Q: The target is an aminoacyl-tRNA synthetase class I anticodon-binding domain-containing protein from Candidatus Roizmanbacteria, possibly just one domain of it: MCEFFFNQPHSTEAVDLLSDKKELLGNIYKKLEGIKEWKANIIGEEMMELVKEKKMKTGEFFMILRIIITGRKISPPLNESMEILGKEECLKRLTKG

The starting design is an 80-residue minibinder: NNSSSKKDKLFEEGRKEARDAYDKLEKVVDLGDDGMDEDEIIENIDVLDMFLNSFGHRMSKKERKKVKKLYDKAVAKLEQ

Where do they meet?

A: The target's site is mostly helical, with nonpolar Met48, Phe62 and Met63 among charged Glu45, Glu49, Lys52 and Arg66, plus a loop bearing Lys73, Ile74 and Pro77. The binder covers it with helix 2, assisted by helices 1 and 3. All structures and outcomes here are computed rather than measured, with each mutation's effect deduced from how a predicted interface is rated.

Q: The first step is E13R, in helix 1, where glutamate forms a salt bridge with the target's Lys52. What happens?

A: Computed binding holds steady, so the starting design remains the incumbent, the best so far. Arginine lies against target Met48 and Lys52, perhaps making up for the lost bridge.

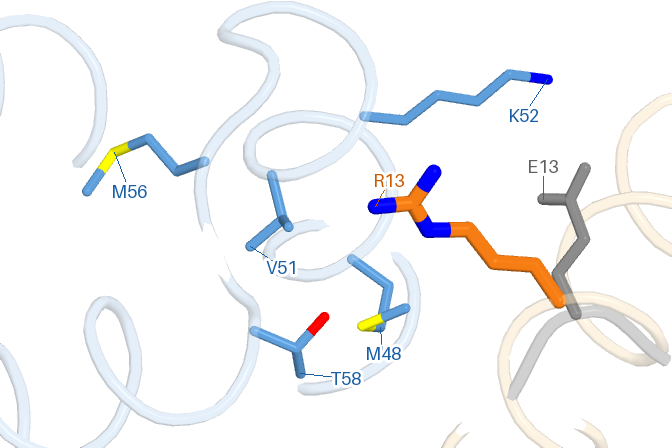
E13R, with the old side chain gray, the new one orange and target residues, including Met48 and Lys52, blue. These views use one predicted model apiece and draw its polar contacts as dashes; the discussion ignores those that don't recur across predictions.

Q: In helix 2, Asp49 pairs with target Arg66, rests on Pro77 and hydrogen-bonds to the target's Leu78 backbone. What about D49L?

A: Computed binding drops sharply. No reliable pose emerges, but leucine can form neither polar interaction, which probably explains the loss.

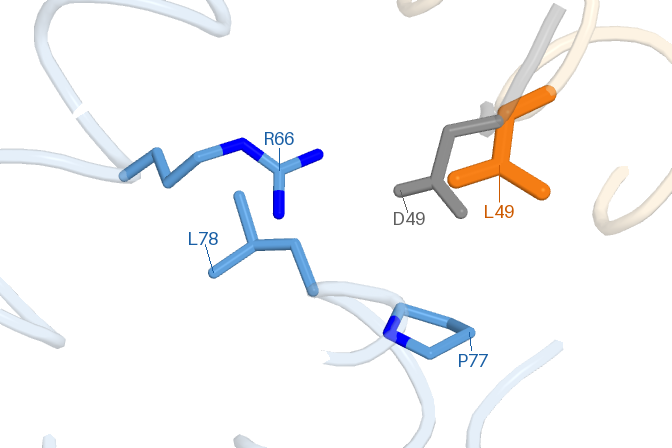
D49L beside target Arg66, Pro77 and Leu78.

Q: And E17Q, where helix 1 hydrogen-bonds to the target's Thr58?

A: Predicted affinity is about the same, and the mutation is not kept. Glutamine preserves the bond, which apparently needs no charge.

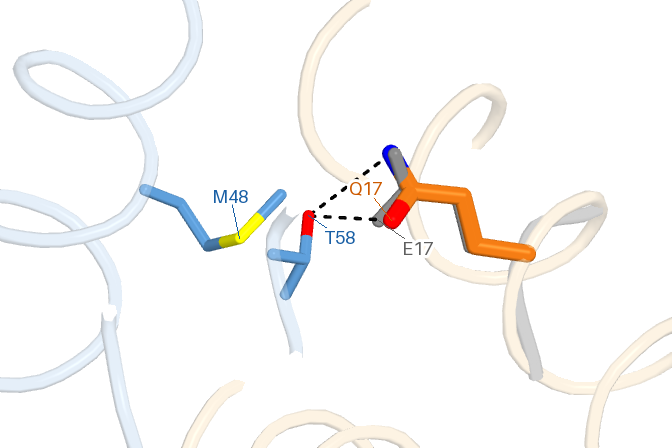
E17Q with target Met48 and Thr58.

Q: Glu43 in helix 2 lies across target Gly59, Glu60 and Met63. What does E43A do?

A: It is expected to reduce affinity. Alanine reaches only Gly59, suggesting that this position needs enough length to cover the patch.

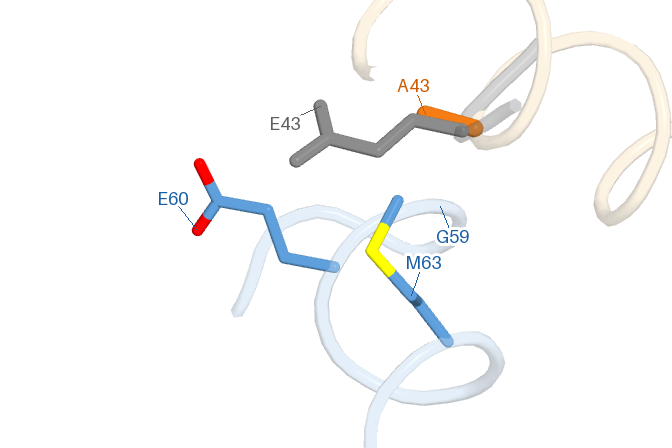
E43A with target Gly59, Glu60 and Met63.

Q: How about L10M? That helix 1 leucine sits against target Met48, Glu49 and Lys52.

A: Computed binding goes down. Methionine meets the target's Glu45 and Glu49 but leaves Met48 and Lys52. Both side chains are hydrophobic, so leucine's branched shape may be what matters.

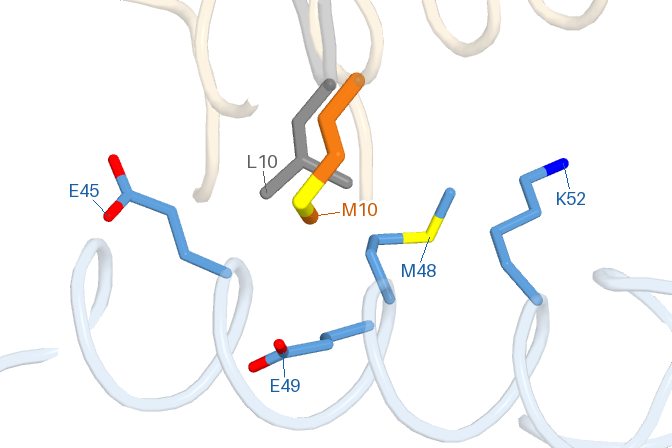
L10M among target Glu45, Met48, Glu49 and Lys52.

Q: V47S changes a helix 2 valine that leans on target Thr58. What follows?

A: Lower affinity is expected. Serine only grazes the target's Thr58 and Gly59, and is probably too small and polar to replace valine's packing.

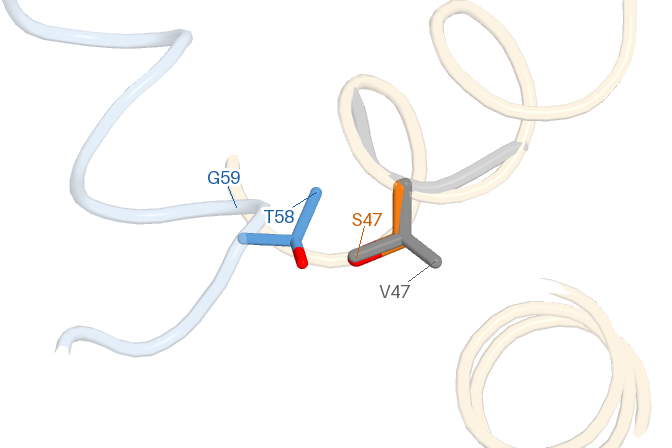
V47S near target Thr58 and Gly59.

Q: The next step is E43M+D49H, changing the glutamate over target Met63 and the aspartate paired with target Arg66. How does it fare?

A: Computed binding falls steeply, and the binder cannot be placed with confidence. Losing the Asp49 carboxylate is a plausible cause, given D49L, but this step cannot separate the mutations.

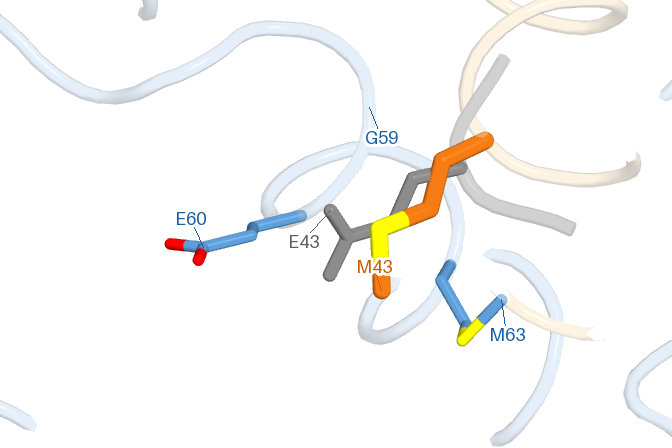
E43M with target Gly59, Glu60 and Met63.

Q: His57 in helix 2 just brushes the target's Asn41. Does H57F matter?

A: Computed binding hardly moves, and the incumbent stays. Phenylalanine skims target Asn41 and Glu45, so the position seems too peripheral to contribute much.

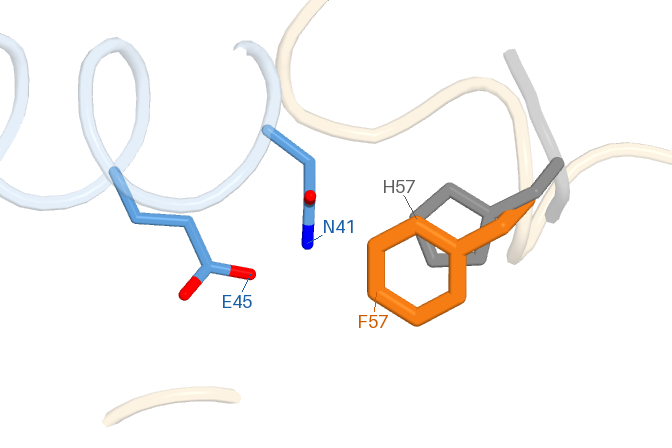
H57F near target Asn41 and Glu45.

Q: What of L10R, putting a charge where leucine meets target Met48, Glu49 and Lys52?

A: It is expected to reduce affinity greatly. There is no dependable pose to inspect, but a long, charged side chain may suit the surface by Met48 poorly, despite the glutamate nearby.

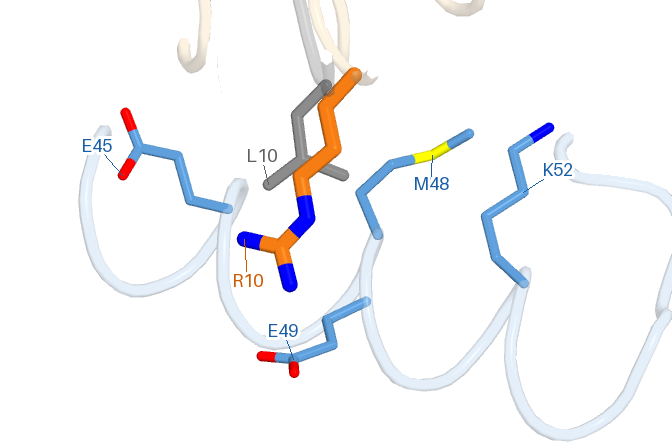
L10R among target Glu45, Met48, Glu49 and Lys52.

Q: E13I also replaces the glutamate bridged to target Lys52. What is the result?

A: Computed binding goes up, making this the new incumbent. Isoleucine rests against Lys52 without a salt bridge. Lysine has a long hydrocarbon stem, which may favor a compact nonpolar neighbor over either glutamate or arginine.

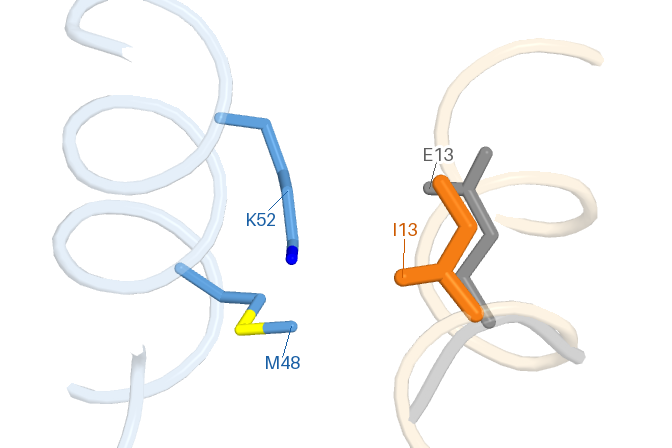
E13I beside target Met48 and Lys52.

Q: On that background, Asn53 in helix 2 touches target Asn79 and Glu80. What does N53M bring?

A: A decline in computed binding. Methionine reaches the target's Ala40, Ile43, Gly44 and Asn79, but the binder's Ser54 switches its hydrogen bond from Asn79 to the Gly44 backbone. Binder Ile42 and Glu43 also lose their packing against target Lys73 and Glu60, respectively. The added bulk may be nudging the helix out of place.

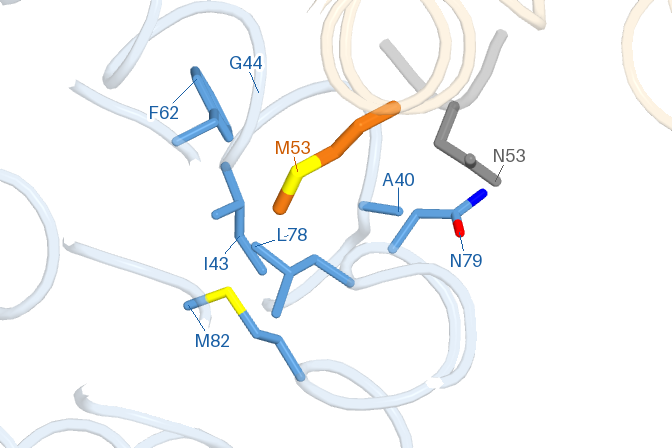
N53M with nearby target residues, including Ala40, Ile43, Gly44 and Asn79.

Q: In the incumbent, Glu17 engages target Lys52 and Thr58, while Glu79 in helix 3 touches target Ile74. What about E17M+E79D?

A: A large loss of affinity is predicted, with no trustworthy pose. Methionine would give up the hydrogen bond that glutamine preserves, and aspartate has less reach than glutamate, so either mutation could be responsible.

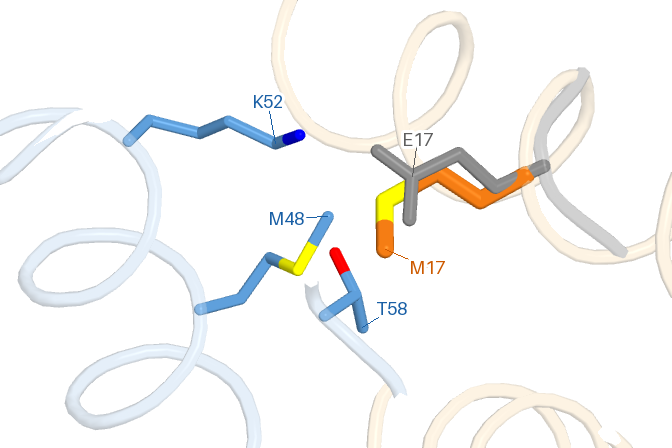
E17M laid onto the earlier design's pose, with target Met48, Lys52 and Thr58.

Q: Ser54 in helix 2 sits on target Gly44 and hydrogen-bonds to Asn79. How does S54T do?

A: It is expected to enhance affinity and joins E13I in the incumbent. Threonine keeps both interactions and adds contact with target Glu45, which the binder's Phe55 relinquishes. The extra methyl group probably improves the fit while the hydroxyl keeps its partner.

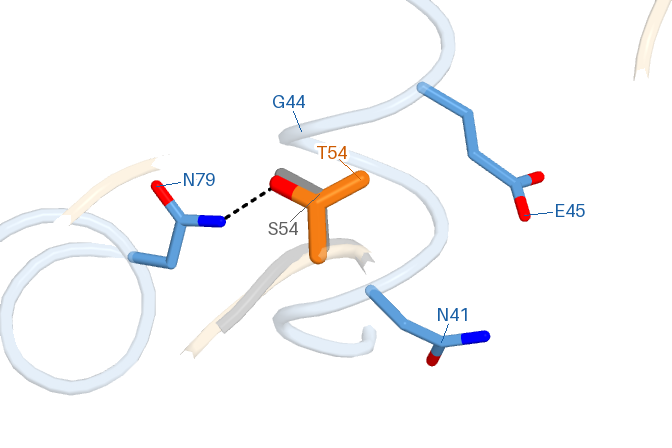
S54T with target Asn41, Gly44, Glu45 and Asn79.

Q: D49E+Y71H lengthens the partner of target Arg66 and replaces a helix 3 tyrosine that grazes target Ser75 and Pro77. What happens?

A: Computed binding goes down. Glutamate retains aspartate's interactions, histidine makes no lasting contact, and the binder's Met50 moves from target Met48 to Asn79. The longer acid may shift the helix, though losing tyrosine could also matter.

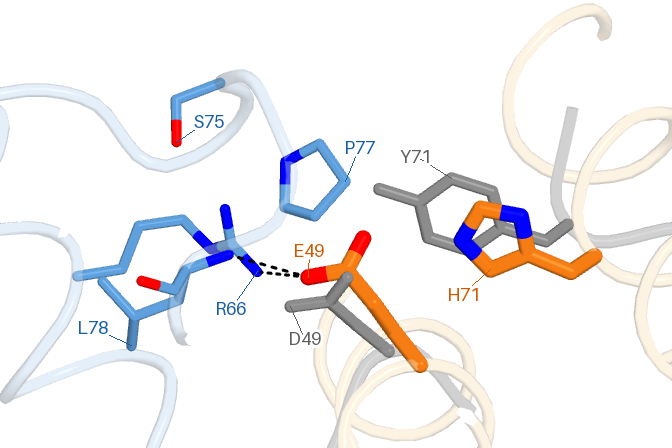
D49E+Y71H with target Arg66, Ser75, Pro77 and Leu78.

Q: And T54Y, at the threonine contacting target Gly44, Glu45 and Asn79?

A: Computed binding plunges, leaving no convincing arrangement of the complex. Glycine lets a neighboring helix come close, so a space that accepts serine or threonine probably cannot hold an aromatic ring.

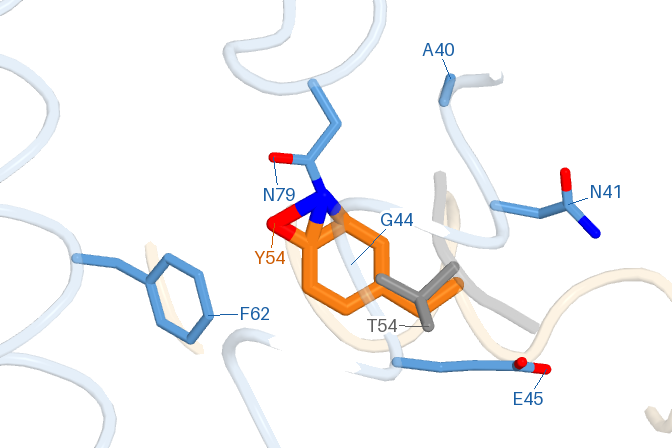
T54Y with surrounding target residues, including Gly44, Glu45 and Asn79.

Q: In helix 2, Glu43 covers target Gly59, Glu60 and Met63, while Asp46 touches target Phe62 and pairs with Arg66. What does E43Y+D46G do?

A: The pair is expected to reduce affinity. Tyrosine misses Met63, glycine loses the salt bridge and the Phe62 contact, and binder Val47 no longer presses on target Thr58. Any of these losses could contribute.

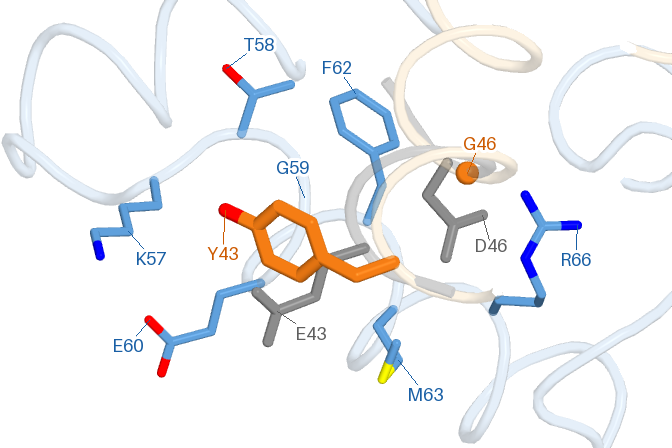
E43Y+D46G with target residues including Gly59, Glu60, Phe62, Met63 and Arg66.

Q: E43K+N53G changes that same glutamate and the asparagine touching target Asn79 and Glu80. How does this step turn out?

A: Computed binding rises, and both mutations enter the incumbent. Lysine still covers target Gly59, Glu60 and Met63, while glycine only skims target Ala40, Asn41 and Asn79. A positive charge may suit Glu60, and glycine may relieve crowding, but neither mutation is isolated and the contacts alone do not explain the gain.

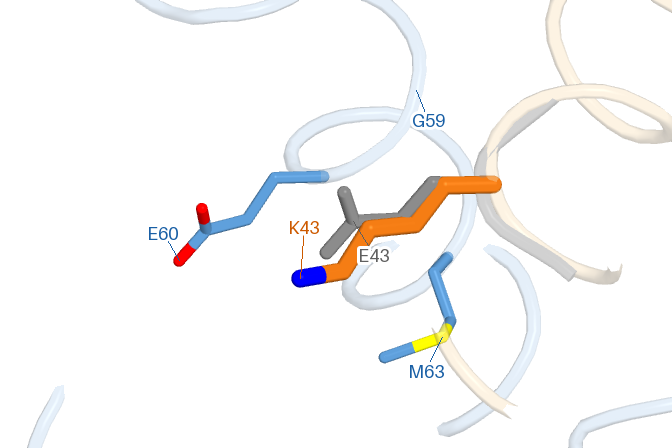
E43K with target Gly59, Glu60 and Met63.

Q: Which design is best overall?

A: The one carrying E13I+E43K+N53G+S54T. Its interface is confidently predicted, and its computed binding is far above that of the start. Its sequence is: NNSSSKKDKLFEIGRKEARDAYDKLEKVVDLGDDGMDEDEIIKNIDVLDMFLGTFGHRMSKKERKKVKKLYDKAVAKLEQ

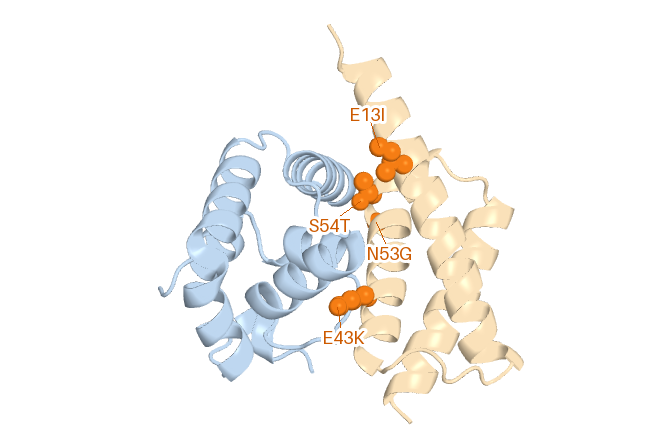
The whole final complex, with the target pale blue, the binder pale orange and side chains that differ from the start as orange spheres.

Q: So what does this target want from a binder?

A: The predictions favor a helix 2 that presents Asp46 and Asp49 to the target's Arg66, with Asp49 also bonding to the backbone of target Leu78. Nonpolar binder residues surround them: Ile42 on target Met63, Val47 on Thr58, and Met50 on Met48 and Phe62. The binder's Asp39 and Leu78 meet the target loop at Lys73 and Ile74, although these two, like Ile42 and Met50, are untested by mutation.

Binder position 54 does best with threonine, small enough to lie on target Gly44 while bonding to Asn79. Lysine at binder position 43 and glycine at 53 are favored as a pair. On helix 1, the preferences are leucine at 10, isoleucine at 13 against target Lys52, and a hydrogen-bonding side chain at 17 for target Thr58.

The predictions argue most strongly against removing the binder's carboxylate at 49, placing arginine at 10 or putting a large ring at 54. They also disfavor trimming positions 43 or 47 and introducing methionine at 10 or 53, where new contacts come at the cost of existing ones.